Biochemist: How does a nanobody cover a site where oily side chains lie among charged groups and exposed backbone? The target is a toxin from the Patescibacteria group.

Target: MDVQIDIKKVTIEFNEEKNLLLRETRGIGFEEAIKAINNGNILDDRQHKNIKKYPKQRIIVVKIKNYVYAIPYIFNQKKRSIFLKTVYPSRVFTKKYLK

Starting nanobody: QVQLVESGGGLVQPGGSLRLSCAASGFSFSSSPFRWMGWFRQAPGQGLEAVAAILGLLDRTYYADSVKGRFTISRDNSKNTLYLQMNSLRAEDTAVYYCAALRGLIGTDNVRIDYWGQGTLVTVSS

Predicted structure:
Amino acid sequence: MDVQIDIKKVTIEFNEEKNLLLRETRGIGFEEAIKAINNGNILDDRQHKNIKKYPKQRIIVVKIKNYVYAIPYIFNQKKRSIFLKTVYPSRVFTKKYLK
Amino acid sequence: QVQLVESGGGLVQPGGSLRLSCAASGFSFSSSPFRWMGWFRQAPGQGLEAVAAILGLLDRTYYADSVKGRFTISRDNSKNTLYLQMNSLRAEDTAVYYCAALRGLIGTDNVRIDYWGQGTLVTVSS
């Protein structure tokens, strides 16, 4: 089954210092998240649960290997850019979206 | 309230063409850039078959092997409308076609339909 992404029309950005911290503390960073997005391993695009604190953030839900990760992000439609805030594994989403 | 309304079905001869439309309301294609939208079909006595899907912002597509090269999925975000262009129609394309908002890994058993419409009948017969 062929799934193709044209990422040339979208810029994906993230904070480099945050990425280093994620890799040190969790063993994965934004590179793995971007790879999942590019491969179409996207399970959902949902509103951030804390609307009051993060009213402009949404969450991309992705599969990386056999586990599900949440990626809070902000989309700037004018710039066609997506800023990734963080990436974290979710046991709740793994149960919800796998099986 | 999310609503999906299909139109454009009808009777057509083998080799003919039809264009299906799906007007969405209650959500916007533009505001969920990683949401999959798609078309499913159900022939008499058969289960649901995924036909085609498109991922919002990224214009990434999926097609079932049975329709590759004949069908084209597209969307118009300004009209909040999904399309299916069906060319070179065959008798086995006869089915009720449904527009759907999806979750999960498109093209696998791990796909869930969040919303879908009432369907539009396509009959391919000489």
């Amino acid at each position: 089954m062929d799934v193709q992404i044209d990422i040339k029309k979208v810029t994906i950005e993230f904070n480099e210092e945050k990425n280093l911290l994620l890799r040190e503390t969790r063993g994965i960073g934004f590179e793995e998240a971007i790879k999942a997005i590019n491969n179409g391993n996207i399970l959902d695009d949902r509103q951030h649960k804390n609307i009051k604190k993060y009213p402009k953030q949404r969450i991309i839900v992705v599969k990386i290997k056999n586990y599900v990760y949440a990626i809070p992000y902000i989309f700037n439609q004018k710039k066609r850019s997506i800023f990734l805030k963080t990436v974290y594994p979710s046991r709740v989403f793994t149960k919800k979206y796998l099986k | 309230q999310v609503q999906l309304v299909e139109s454009g079905g009808g009777l057509v001869q083998p080799g003919g063409s039809l264009r299906l439309s799906c007007a969405a309301s209650g959500f916007s294609f533009s505001s969920s850039p990683f949401r999959w939208m798609g078309w499913f079909r159900q022939a008499p006595g058969q289960g649901l078959e995924a036909v085609a899907a498109i991922l919002g912002l990224l214009d990434r597509t999926y097609y079932a092997d049975s329709v590759k090269g004949r069908f084209t999925i597209s969307r118009d975000n300004s009209k909040n409308t999904l399309y299916l262009q069906m060319n070179s129609l065959r008798a086995e394309d006869t089915a009720v076609y449904y527009c759907a908002a999806l979750r999960g890994l498109i093209g696998t058993d791990n796909v869930r339909i969040d919303y879908w419409g009432q369907g539009t009948l396509v009959t391919v017969s000489s």

Structural biologist: It has to bury hydrocarbon without stranding polar groups. All structures and binding effects here are computed estimates, untested by experiment. Numbering is sequential along each chain. Substitutions are always in the binder, and each variant faces the incumbent, the best design so far.

Biochemist: Assess whether leucine 58 to glycine, with threonine 108 to aspartate, damages binding.

Structural biologist: It does; predicted binding suffers. Leu58 in CDR2 rests against target Ile5 and Val10, while Thr108 in CDR3 has no steady partner. The variant finds no reliable placement. Lost hydrophobic contact is a plausible cause, but the aspartate could contribute.

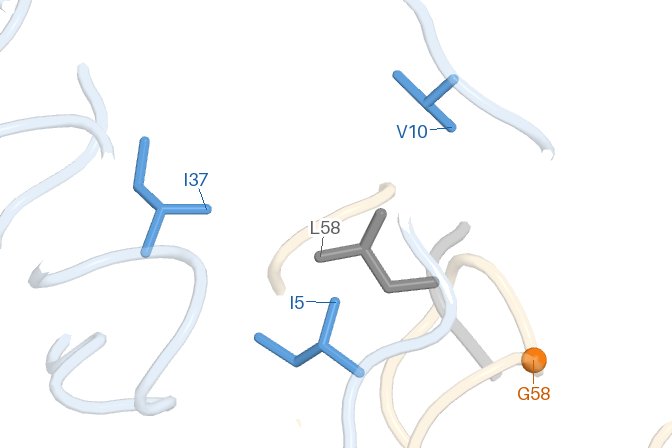
Leucine 58 (old, gray) to glycine (new, orange), laid onto the earlier pose near target Ile5 and Val10 (blue). The close-ups each come from a single predicted structure, whose polar contacts are dashed; the text counts only contacts that most of the models share.

Biochemist: Does arginine 60 to leucine reduce the binder's hold?

Structural biologist: No, the modeled hold becomes firmer, making this the incumbent. Arg60 in CDR2 hydrogen-bonds to the backbone of target Val3, Asn38 and Asn39; leucine simply lies against Asn38. Binder Trp36 and Leu105 gain contacts with target Gly40 and Lys63, respectively, so better seating may outweigh the lost bonds.

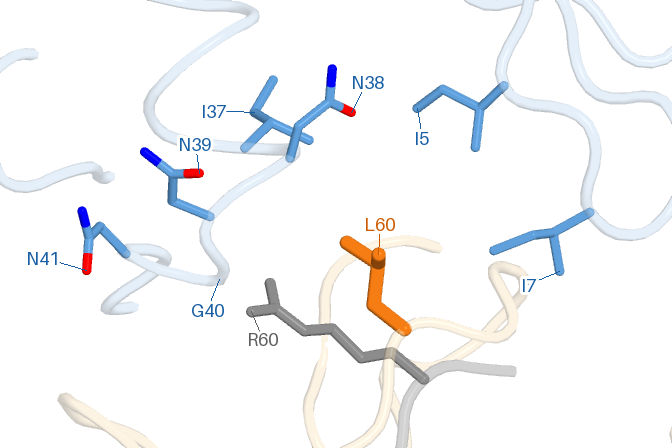
Arginine 60 to leucine, near target Asn38, Asn39 and Gly40.

Biochemist: Can you tell me whether leucine 105 to lysine improves or worsens binding?

Structural biologist: It worsens predicted binding greatly. Leu105 in CDR3 nestles against target Asn41, Leu43 and Lys63. Lysine leaves no dependable pose, perhaps because it brings positive charge beside hydrocarbon and another lysine.

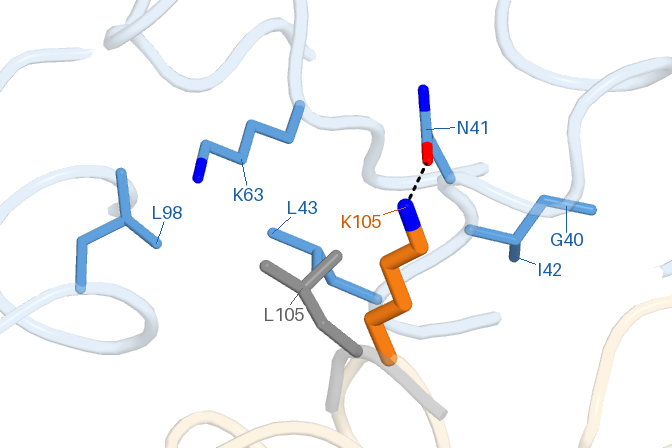
Leucine 105 to lysine, near target Asn41, Leu43 and Lys63.

Biochemist: Does leucine 60 to glutamate impair binding?

Structural biologist: Yes, severely, in the prediction. Leucine's contact with target Asn38 gives way to an uncertain complex. A carboxylate probably sits poorly near the backbone carbonyls that can accept arginine's hydrogen bonds.

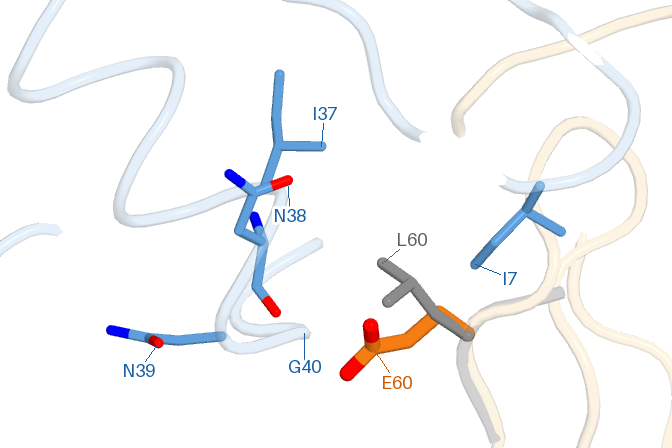
Leucine 60 to glutamate, laid onto the earlier pose near target Asn38.

Biochemist: Indicate whether serine 31 to glycine, with leucine 105 to methionine, raises, lowers or preserves binding.

Structural biologist: It lowers computed binding. Position 31 in CDR1 still grazes target Arg58, and methionine keeps leucine's partners, though binder Trp36 loses target Gly40. Such similar contacts explain little.

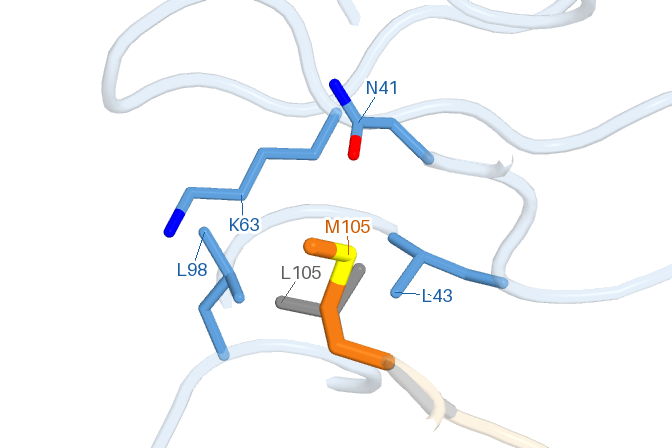
Leucine 105 to methionine, near target Asn41, Leu43 and Lys63.

Biochemist: Is the serine 31 to arginine variant worth synthesizing for tighter binding?

Structural biologist: No, it is expected to bind far worse. Serine only brushes target Arg58, yet arginine leaves no credible pose. Repulsion between the two arginines is a reasonable inference.

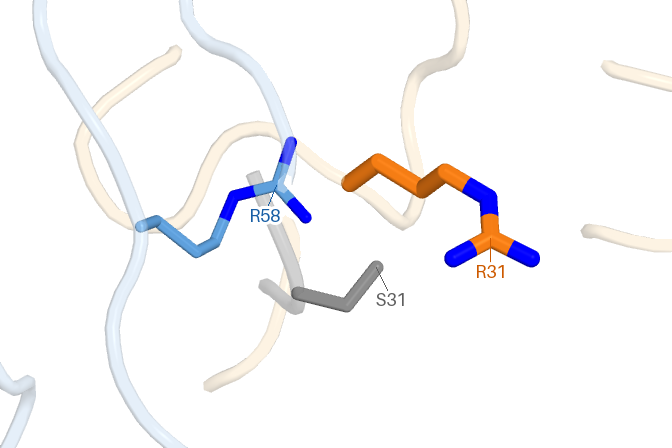
Serine 31 to arginine, near target Arg58.

Biochemist: Assess whether glycine 104 to glutamate, with arginine 112 to phenylalanine, damages binding.

Structural biologist: It does; modeled binding suffers badly. In CDR3, Gly104 hydrogen-bonds backbone to backbone with target Leu43, and Arg112 bonds to the backbone of target Tyr97. The variant cannot be placed reliably. Glutamate may crowd the strand and phenylalanine lacks arginine's donors, so either could be responsible.

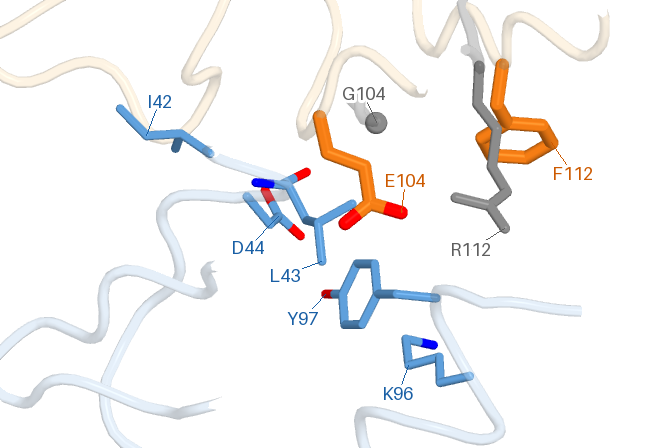
Glycine 104 to glutamate and arginine 112 to phenylalanine, laid onto the earlier pose near target Leu43 and Tyr97.

Biochemist: Does glycine 104 to tyrosine alone loosen the hold?

Structural biologist: Yes, the predicted hold is reduced. The binder adopts a different pose, trading the bond to target Leu43 for glancing contacts with target Lys9, Val10 and Asn38. The close backbone approach may leave no room for a side chain.

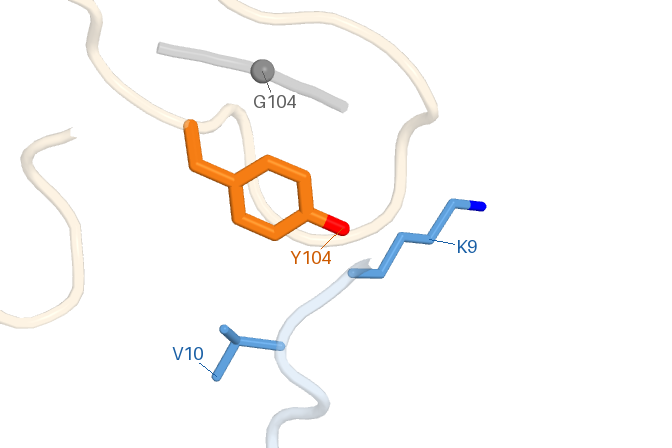
Glycine 104 to tyrosine, with the old binder laid onto the new pose near target Lys9 and Val10.

Biochemist: Does changing serines 30 and 31 to aspartate improve or worsen binding?

Structural biologist: It improves predicted binding, and both join the incumbent. Ser30 only skims target Phe75 and Gln77, whereas Asp30 hydrogen-bonds to that glutamine. Asp31 still just grazes target Arg58, but may attract it electrostatically. Binder Leu105 loses its contact with target Lys63.

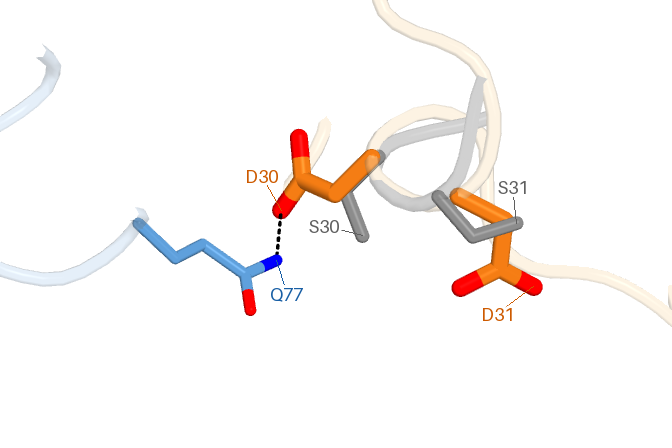
Serines 30 and 31 to aspartate, with target Gln77.

Biochemist: Does leucine 58 to phenylalanine impair binding?

Structural biologist: No; computed binding is about the same, so the incumbent keeps leucine. The ring retains target Val10 and exchanges target Ile5 for Ile7 and Ile82. This oily patch seems to accept either hydrophobic shape.

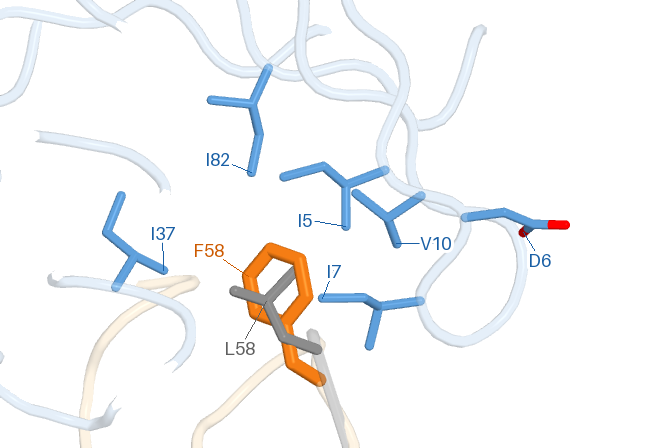
Leucine 58 to phenylalanine, near target Ile5, Ile7, Val10 and Ile82.

Biochemist: Indicate whether aspartate 30 to asparagine, with phenylalanine 34 to tyrosine, raises, lowers or preserves binding.

Structural biologist: It lowers predicted binding sharply, leaving no trustworthy pose. Phe34 in CDR1 sits among target Ile37, Ile42, Ile60, Tyr73 and Ile82, where a hydroxyl could be costly to bury. Asparagine also alters the partner of target Gln77, so the blame remains unassigned.

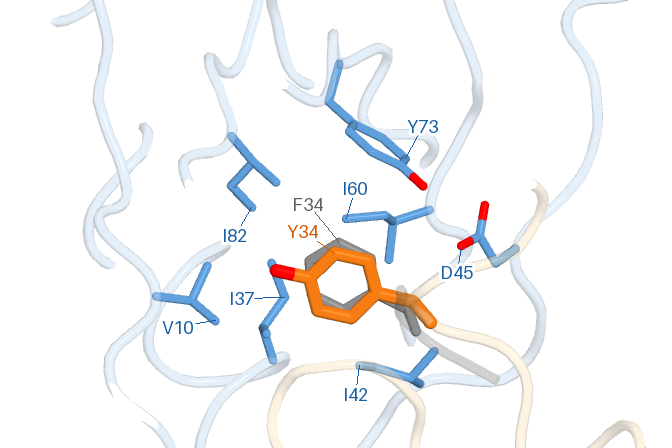
Phenylalanine 34 to tyrosine, among target Ile37, Ile42, Ile60 and Tyr73.

Biochemist: Is leucine 60 to arginine, with leucine 105 to arginine, worth making for tighter binding?

Structural biologist: No, it is expected to bind far worse. The leucines touch target Asn38, Asn41 and Leu43; with arginines, no convincing complex emerges. The starting design docks with Arg60, so suspicion falls on charge at 105, echoing lysine there.

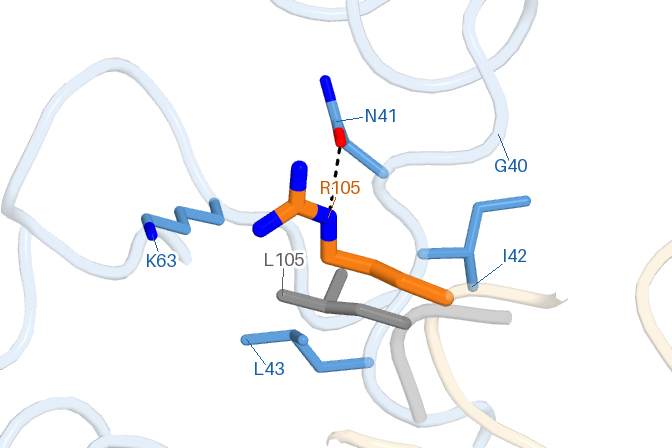
Leucine 105 to arginine, near target Asn41, Leu43 and Lys63.

Biochemist: Assess whether aspartate 30 to glutamate, with aspartate 59 to leucine, damages binding.

Structural biologist: It does; modeled binding suffers. Glu30 loses the hydrogen bond to target Gln77. Leu59 in CDR2 removes a like charge near target Asp6 but hardly touches it. Packing shifts elsewhere, including binder Phe34 losing target Ile37, and the losses may outweigh that relief.

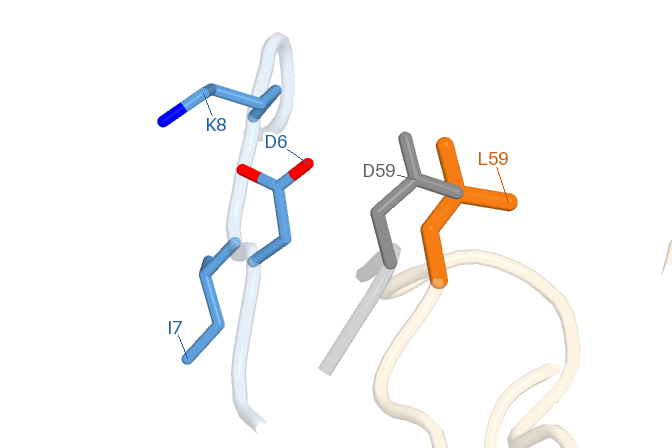
Aspartate 59 to leucine, near target Asp6.

Biochemist: Does serine 32 to threonine, with leucine 102 to phenylalanine, weaken the hold?

Structural biologist: No, the predicted hold becomes much firmer, and both enter the incumbent. Ser32 in CDR1 hydrogen-bonds to target Arg58; threonine, with its extra methyl, instead leans on target Asp45. Position 102 in CDR3 has no steady target contact either way. Phenylalanine might brace its loop, but the contacts don't explain so large a gain.

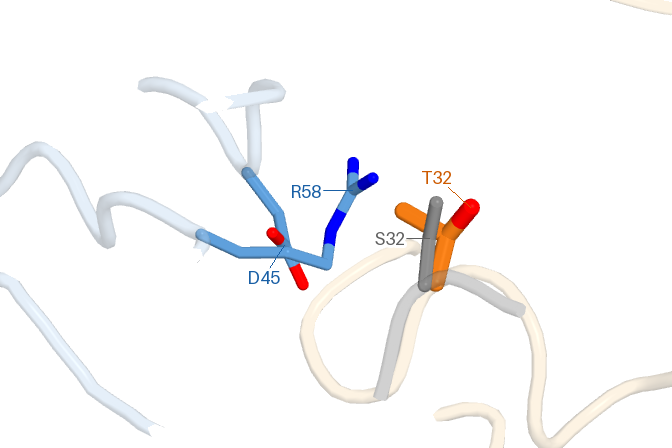
Serine 32 to threonine, near target Asp45 and Arg58.

Biochemist: Can you tell me whether threonine 32 to arginine, with asparagine 110 to leucine, improves or worsens binding?

Structural biologist: It worsens computed binding. Arg32 leaves target Asp45 for the like-charged target Arg58. In CDR3, Leu110 forfeits asparagine's hydrogen bond to the backbone of target Tyr97, and binder Arg112 loses target Leu43 and Tyr97. Either substitution could account for it.

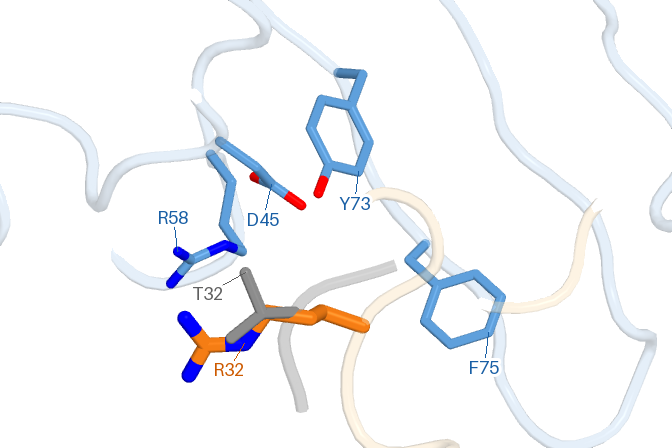
Threonine 32 to arginine, near target Asp45 and Arg58.

Biochemist: Does phenylalanine 34 to methionine, with leucine 105 to tyrosine, impair binding?

Structural biologist: Yes, predicted binding is heavily impaired, and the placement becomes uncertain. Methionine may fill the ring's isoleucine-lined pocket poorly, or tyrosine may be too bulky where leucine meets target Asn41 and Leu43.

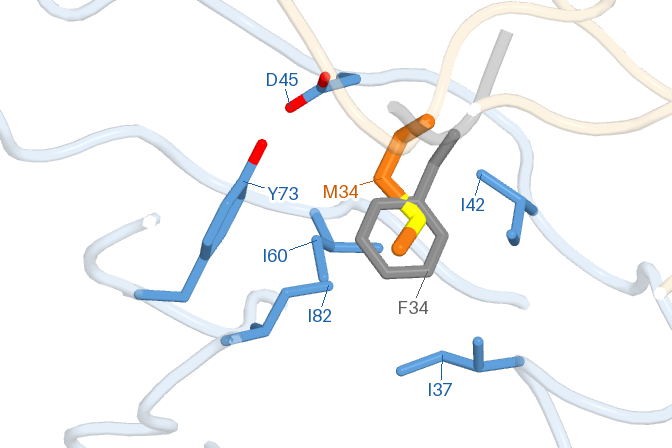
Phenylalanine 34 to methionine, among target Ile37, Ile42, Ile60 and Tyr73.

Biochemist: Indicate whether returning aspartate 31 to serine raises, lowers or preserves binding.

Structural biologist: It lowers modeled binding. Aspartate's faint contact with target Arg58 disappears. This single substitution shows Asp31 contributing, and attraction to that arginine would also fit the poor result with Arg31 in the binder.

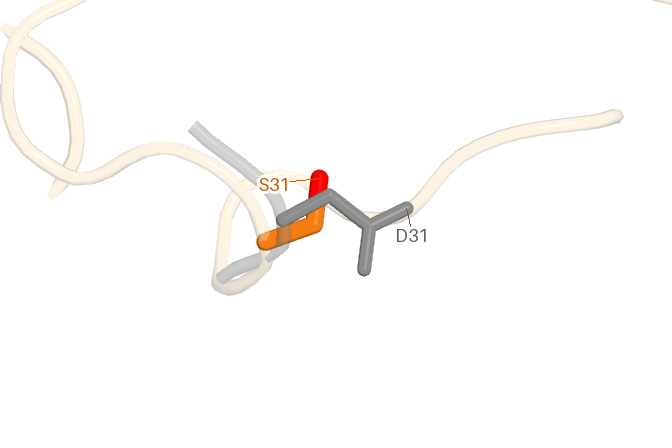
Aspartate 31 to serine, with no target residue close enough to draw.

Biochemist: Is leucine 60 to asparagine, with glycine 104 to valine, worth synthesizing for tighter binding?

Structural biologist: No, it is predicted to bind far worse. Leu60 touches target Asn38 and Gly104 pairs with target Leu43, whereas the variant has no settled pose. Branched valine may obstruct that pairing, though polar Asn60 could also cost something.

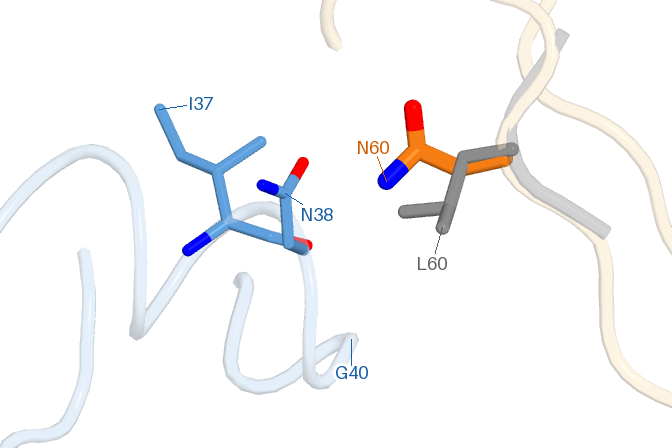
Leucine 60 to asparagine, laid onto the earlier pose near target Asn38.

Biochemist: Which design is best overall?

Structural biologist: The incumbent carrying Asp30, Asp31, Thr32, Leu60 and Phe102. Its predicted binding is far better than the starting design's, and its interface is modeled with confidence.

Final nanobody: QVQLVESGGGLVQPGGSLRLSCAASGFSFDDTPFRWMGWFRQAPGQGLEAVAAILGLLDLTYYADSVKGRFTISRDNSKNTLYLQMNSLRAEDTAVYYCAAFRGLIGTDNVRIDYWGQGTLVTVSS

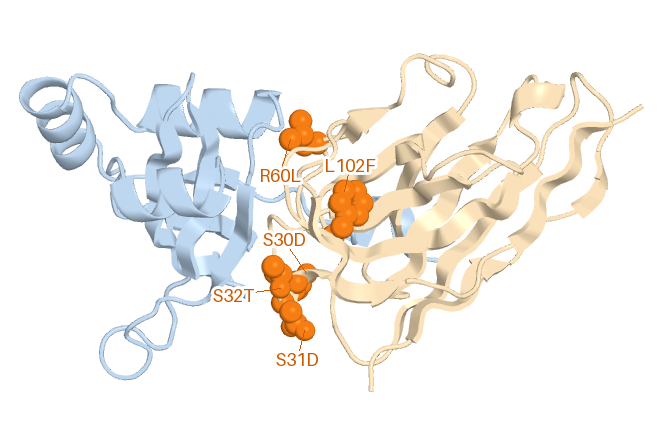
The final complex, with the target pale blue, the binder pale orange and substituted side chains as orange spheres.

Biochemist: What does this target want from a binder?

Structural biologist: The predictions favor a hydrophobic center: binder Phe34 in the isoleucine-rich pocket, Pro33 against target Tyr73, and Leu55, Leu57 and Leu58 over target Ile42, Phe75 and Val10. Phenylalanine also serves at binder position 58, while leucine fares best among the residues tried at 60 and 105.

Around that center, they favor binder Gly104 pairing with the backbone of target Leu43, binder Arg103 forming a salt bridge with target Asp44, and binder Asn110 and Arg112 bonding to target backbone. In CDR1 they prefer aspartates at 30 and 31, plus Thr32, whose benefit is seen only together with Phe102.

They disfavor positive charge at binder positions 31 and 105, glutamate at 60 and bulk at 104. Replacing Phe34 also looks risky, although that evidence comes only from paired substitutions.